The target is the catalytic core domain of an integrase from Enterobacterales. The binding site spans two helical stretches and the loops that follow them, and it mixes aromatic, aliphatic and charged side chains.

Target sequence: MAPNTLQRDFTAQGPNQKWVTDITEFRVADEKLYLSSVLDLFNGEIIAYEMSRKPVFSLVKTMLNKALSTLKTEEKPLLHSDQGWHYQMAAYQHQLQENGIEQSMSRKGNCLDNAVMENFFGHLKAELYYLQRFESVEHLSEEIGMYIDYYNNRRIKQKLKGLSPVEYRTQALMVA

The starting design is a 77-residue minibinder: SLKAATRREFRRTDIAFRKSAAKAGRNFAIAFAIARALGKDSEPYRRIMRPVRRWQRRSKRLFARVQLLMKRLDLLQ

Computed backbone of the complex, before any changes:
């Protein structure tokens, strides 16, 4: 295991250096909807997401394909998750290896590693899911998509000097 | 300019939306606790849920306005 002498510097460097991923669920009438997403720790931007009525591996696989498609050839983010069974699948780990992506997993019971993603899920639920009764999975899925577009492009964050995630990344890239 | 005025309205509306949504969420968490202890048929639950539903409707209207203003800003680019 390589020494982690620069762990503090991960948050200050730039886009596509450290990603986190997790799954959350929603109840809609007597059904469930699962959301799998990837968040960039640089600015809190949602890089990719996918939804399914079932917590199947293809949910994570499809999301991961979308996330990896956004990367330039030289970009090799660390991808962090909890110890969920999706992330322990050989197919998941093989795809990361094929793309040169280092896999990181939280220790059991360590809640600090996922706090940023949990905060995003918390905002999504408070600002959309809890505000109305959803009659169908299709309706909720459509609204989640529109919320993520708002979150990435328009939702202002104080940590980002009053910019949205995309605005913050765009400004940082212009300076670089 | 129209673009600048629209951006200012967007920011005010977005702030109002987030405050309203937070109020709805805090009170909904309280309502959930009451439902567990006393049931959803109880008068305390019905009492707390009346303002929660008003905040939820306000938040939904504010977010619809936010979405409209986002669309206008895209067109004014």
């Amino acid at each position: 295991m390589a020494p982690n002498t620069l762990q503090r510097d991960f948050t200050a460097q730039g886009p596509n250096q450290k990603w986190v991923t997790d799954i959350t669920e929603f109840r809609v009438a007597d059904e469930k909807l699962y959301l799998s997403s990837v968040l960039d720790l640089f600015n809190g931007e949602i890089i990719a997401y996918e939804m399914s009525r079932k917590p199947v591996f293809s949910l994570v696989k499809t999301m991961l394909n979308k996330a990896l498609s956004t990367l330039k050839t030289e970009e090799k983010p660390l991808l962090h998750s909890d110890q969920g069974w999706h992330y322990q699948m050989a197919a998941y780990q093989h795809q990361l290896q094929e793309n040169g992506i280092e896999q990181s997993m939280s220790r059991k019971g360590n809640c600090l590693d996922n706090a940023v993603m949990e905060n995003f899920f918390g905002h999504l639920k408070a600002e959309l899911y809890y505000l109305q009764r959803f009659e169908s999975v299709e309706h909720l899925s459509e609204e989640i998509g529109m919320y993520i577009d708002y979150y990435n492009n328009r939702r202002i964050k104080q940590k980002l000097k009053g910019l949205s995630p995309v605005e913050y990344r765009t400004q940082a890239l212009m300076v670089a | 300019s129209l673009k600048a005025a629209t951006r200012r309205e967007f920011r005010r509306t977005d702030i109002a939306f987030r405050k309203s949504a937070a109020k709805a969420g805090r009170n909904f968490a309280i309502a959930f606790a009451i439902a567990r202890a006393l049931g959803k048929d109880s008068e305390p639950y019905r009492r707390i849920m009346r303002p929660v539903r008003r905040w939820q409707r306000r938040s939904k209207r504010l977010f619809a306005r936010v979405q409209l203003l986002m669309k206008r800003l895209d067109l004014l680019q």

All structures and changes in binding described here are computed, and none is measured.

In the starting model, binder helix 1 runs from target Arg154, Arg155 and Ile156, past Tyr150, to Glu127, Leu131 and Tyr130. Binder helix 2 runs back alongside it, from target Tyr130 and Gln132 to Arg154. Each variant is made from the baseline, meaning the best design so far, and is compared with it.

## Variant 1: D14A/S59N

D14A/S59N is predicted to make the binder bind the target far worse. In the baseline, binder Asp14 on helix 1 lies against target Tyr150 and hydrogen-bonds to it, while binder Ser59 on helix 2 touches target Leu131. The variant cannot be placed reliably, so its contacts are unknown. Alanine has no side-chain group for hydrogen bonding, and asparagine needs more room than serine, so either mutation could be responsible. Neither is kept.

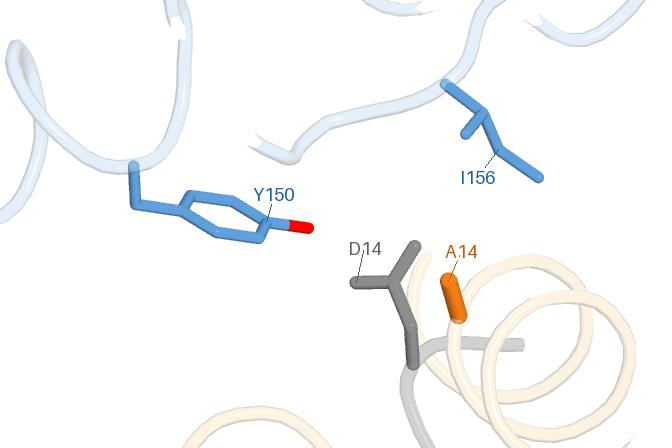
The D14A site, with the old side chain in gray, the new one in orange, and target Tyr150 and Ile156 in blue. Here and below, any dashes link polar atoms that lie close in one sampled model; the text follows the consensus of the predictions, so the two can differ.

## Variant 2: D74L

Computed binding strength for the D74L variant is lower than for the baseline. Binder Asp74, near the end of helix 2, forms a salt bridge with target Arg154. Leucine has a similar branched shape but no charge. Loss of the ion pair is the likely cause, although the variant's modelled position is too uncertain to confirm this. Asp74 stays.

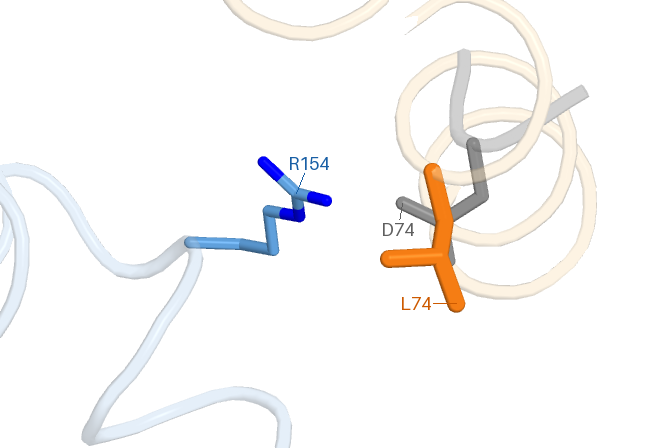
D74L beside target Arg154.

## Variant 3: Q67R

The predicted result for Q67R is a large gain in binding. Binder Gln67 on helix 2 only grazes target Met146, whereas arginine lies against it and forms a salt bridge with target Glu143. The longer side chain probably serves both neighbors, offering its aliphatic stem to the methionine and its charged tip to the glutamate. Elsewhere, binder Leu73 gains contact with target Arg154, and binder Phe17 loses contact with target Leu131. Q67R enters the baseline.

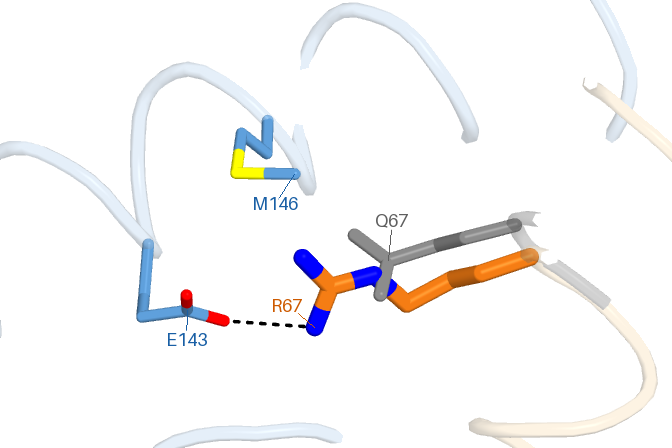
Q67R with target Glu143 and Met146.

## Variant 4: A21Y/L73E

With A21Y/L73E present, the binder's hold on the target is expected to loosen sharply. In the baseline, binder Ala21 on helix 1 sits against target Glu127, and binder Leu73 on helix 2 rests on target Arg154. No dependable complex emerges for the variant. Tyrosine may be too large for the alanine's space, and glutamate may pack less well than leucine despite a charge that complements arginine. This variant cannot separate the two effects, and both mutations are dropped.

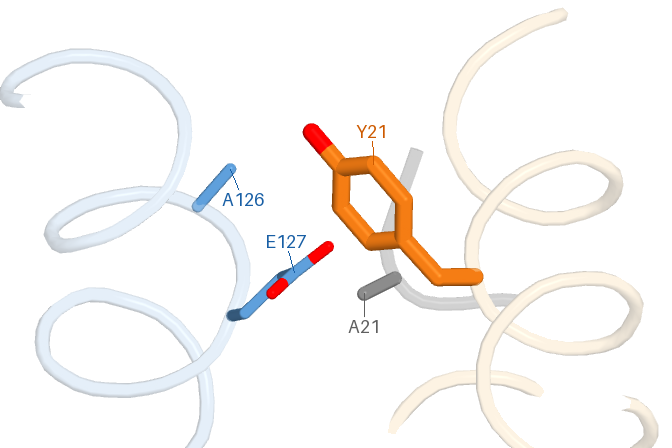
The A21Y site with target Ala126 and Glu127.

## Variant 5: D74E

The D74E variant is predicted to bind less avidly than the baseline. Binder Glu74 retains the negative charge but makes only marginal contact with target Arg154, and the salt bridge is gone. The extra methylene apparently moves the carboxylate out of position. Together with D74L, this suggests that the position depends on both charge and length. Asp74 is retained.

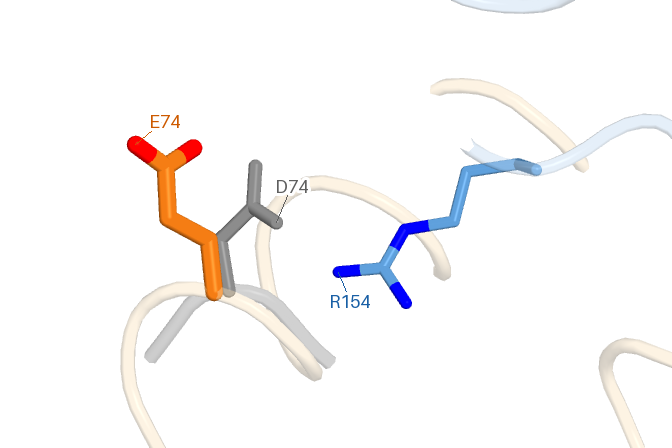
D74E beside target Arg154.

## Variant 6: R18Q

Carrying R18Q, the binder is modelled to bind far better than the baseline. Binder Arg18 on helix 1 hydrogen-bonds to the backbone of target Ile156, but it also lies against target Arg155, bringing like charges together. Gln18 preserves the packing and the backbone bond, and adds a hydrogen bond to Arg155. Binder Asp14 also gains a hydrogen bond to the Ile156 backbone. The improvement plausibly comes from replacing repulsion with a neutral polar partner. R18Q is carried forward with Q67R.

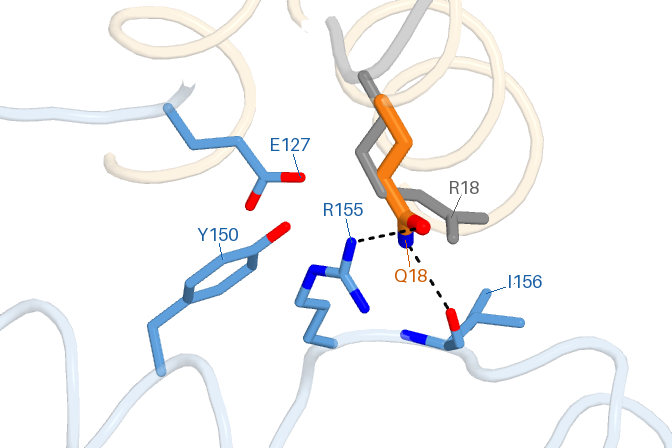
R18Q among target Glu127, Tyr150, Arg155 and Ile156.

## Variant 7: F28Y

F28Y makes essentially no difference to predicted binding. Binder Phe28 on helix 1 rests against target Tyr130, and tyrosine does the same. The added hydroxyl finds no hydrogen-bond partner on the target in the model, which may explain the neutral result. The baseline is unchanged.

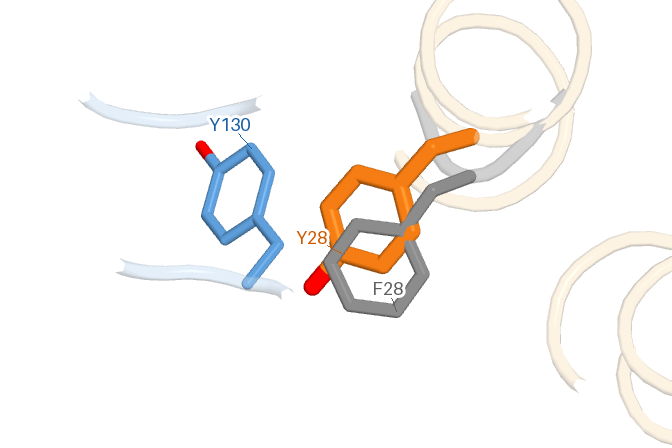
F28Y beside target Tyr130.

## Variant 8: A24L

Modelled binding strength for the A24L variant is higher than for the baseline. Binder Ala24 on helix 1 has no consistent contact with the target, while leucine reaches target Tyr130. Binder Phe32 now also meets Tyr130, and target Leu131 gains contact with binder Phe63 while losing it with binder Ser59. Fuller nonpolar coverage of the tyrosine ring is a reasonable explanation for the gain. A24L joins the baseline.

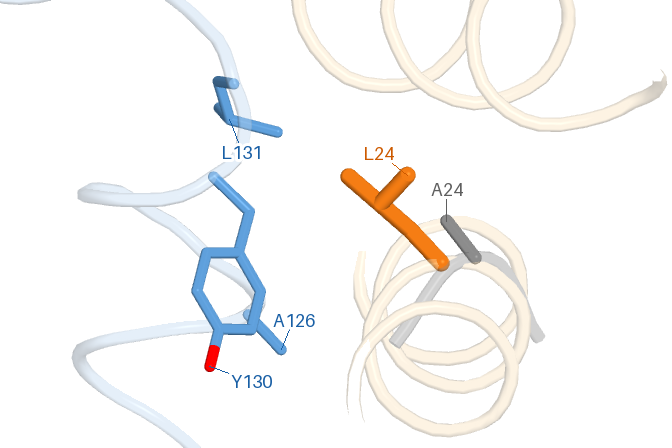
A24L with target Ala126, Tyr130 and Leu131.

## Variant 9: L73F/D74G

The prediction for L73F/D74G is a large loss of binding. Both binder positions engage target Arg154 in the baseline, Leu73 through packing and Asp74 through its salt bridge. The variant's arrangement on the target is unresolved. Glycine removes the charge and may fray the end of helix 2, while phenylalanine may fit poorly where leucine sits. The loss agrees with the earlier Asp74 mutations, but it cannot be assigned to D74G alone. Neither mutation is kept.

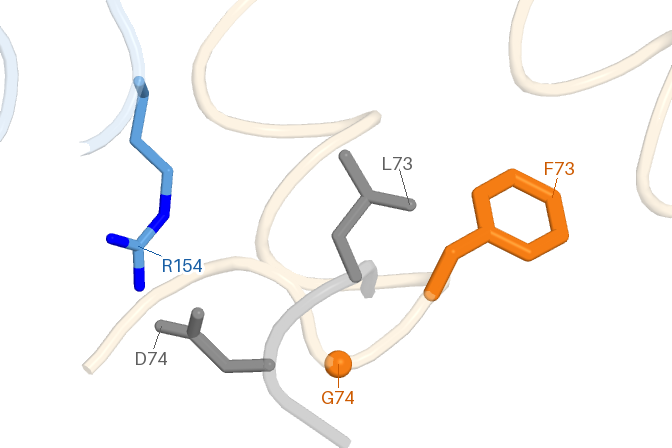
L73F/D74G beside target Arg154.

## Variant 10: R7D/F28V

With R7D/F28V in place, the binder's hold on the target is predicted to tighten. Binder position 7 on helix 1 makes no persistent target contact as either arginine or aspartate. Binder Val28 touches target Tyr130 as phenylalanine does, and binder Lys60 loses its packing against target Leu131.

These contacts do not explain the gain. Reducing the binder's positive charge might ease its approach to an arginine-bearing site, but neither mutation is tested alone. Both enter the baseline.

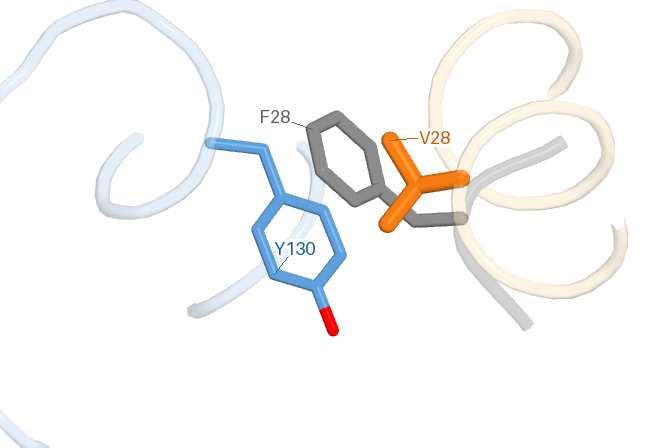
The F28V site with target Tyr130.

## Variant 11: A21Y

The A21Y variant is expected to bind far less avidly than the baseline. The methyl group of binder Ala21 lies against target Glu127, and with tyrosine there the model gives no trustworthy placement. A clash in a closely packed spot is the likely reason. A21Y is thus sufficient for a large predicted loss on this baseline, although the effect of its earlier partner, L73E, remains unknown. Ala21 stays.

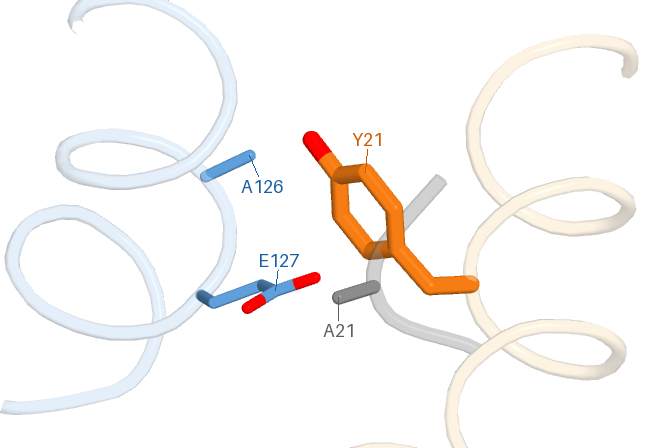
A21Y with target Ala126 and Glu127.

## Variant 12: F10N/M70L

Carrying F10N/M70L, the binder is computed to bind far worse than the baseline. Binder Phe10 on helix 1 and Met70 on helix 2 both lie against target Arg154, and Met70 also touches target Tyr150. The variant's own contacts cannot be established. Asparagine replaces a broad nonpolar ring with a small amide, and branched leucine may lack the reach and flexibility of methionine. Either could disrupt this packing, and both are dropped.

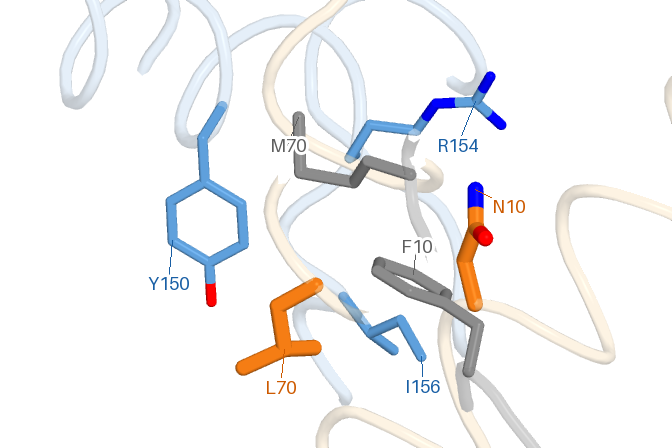
F10N/M70L, with the variant laid onto the baseline's pose, near target Tyr150, Arg154 and Ile156.

## Variant 13: V28M

V28M leaves predicted binding about the same. Methionine at binder position 28 contacts target Tyr130, as valine, phenylalanine and tyrosine all do. The position seems to accept largely nonpolar side chains of varied shape, with no evident reward for extra size. Val28 remains.

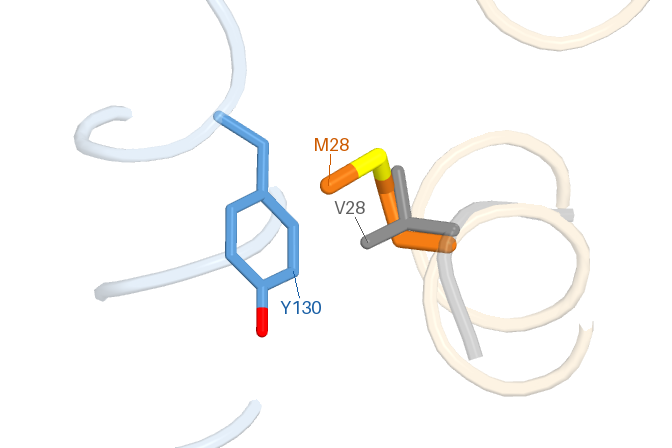
V28M beside target Tyr130.

## Variant 14: K60A

Computed binding strength for the K60A variant is about level with the baseline. Binder Lys60 on helix 2 hydrogen-bonds to target Gln132 in the starting design, but in the current baseline it only brushes that residue and target Leu131. Alanine retains a faint contact with Leu131, and binder Phe17 regains its packing there. The lysine appears to contribute little at this stage. K60A is not adopted.

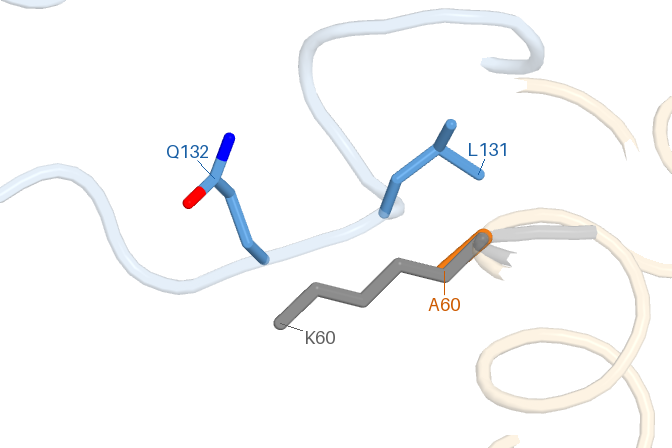
K60A with target Leu131 and Gln132.

## Variant 15: K60Y

The predicted result for K60Y is no appreciable change in binding. Binder Tyr60 settles against target Leu131 and Gln132, which lysine only skims, and binder Phe17 again meets Leu131. The added contact brings no evident benefit. Since lysine, alanine and tyrosine fare alike, position 60 is probably peripheral to the interaction. Lys60 is retained.

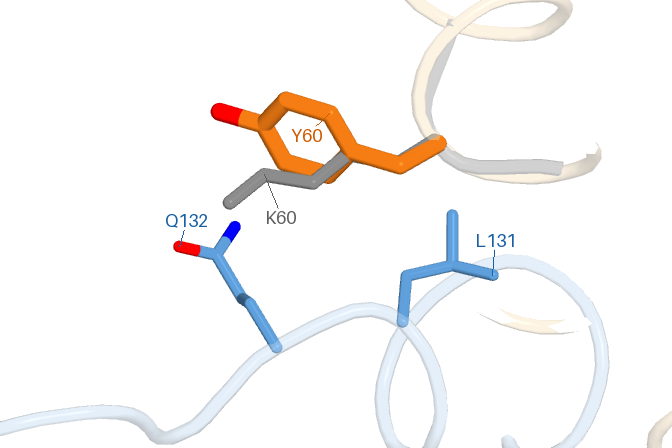
K60Y with target Leu131 and Gln132.

## Final design

The best design overall is variant 10, which carries R7D/R18Q/A24L/F28V/Q67R relative to the start. It is predicted to bind far better than the starting design, and its interface is modelled with confidence.

Final sequence: SLKAATDREFRRTDIAFQKSAAKLGRNVAIAFAIARALGKDSEPYRRIMRPVRRWQRRSKRLFARVRLLMKRLDLLQ

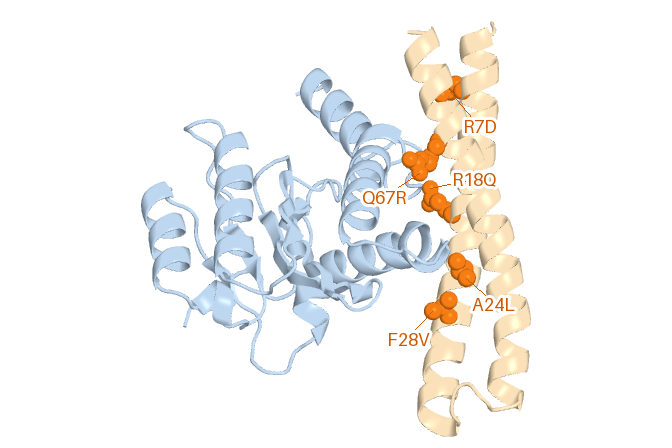
The whole final complex, with the target in pale blue, the binder in pale orange, and the side chains that differ from the start as orange spheres.

## What the target wants from a binder

The predictions favor polar side chains matched to the target in both charge and reach. These are arginine at binder position 67 for target Glu143 and Met146, neutral glutamine at 18 for target Arg155 and the Ile156 backbone, and aspartate at 74 for target Arg154.

They also favor nonpolar cover for target Tyr130, supplied by binder Leu24 together with Phe32 and a tolerant position 28. Target Tyr150 and Arg154 are enclosed by binder Phe10, Phe17, Phe63, Val66, Met70 and Leu73, with binder Asp14 hydrogen-bonding to Tyr150. This group appears worth preserving, although its members are mutated only in double variants or not at all. Likewise, the benefit of R7D/F28V is supported only for the pair.

The predictions argue against a bulky ring in place of binder Ala21, a positive charge facing target Arg155, and lengthening or neutralizing binder Asp74. Extra contact at binder position 60 offers no predicted advantage.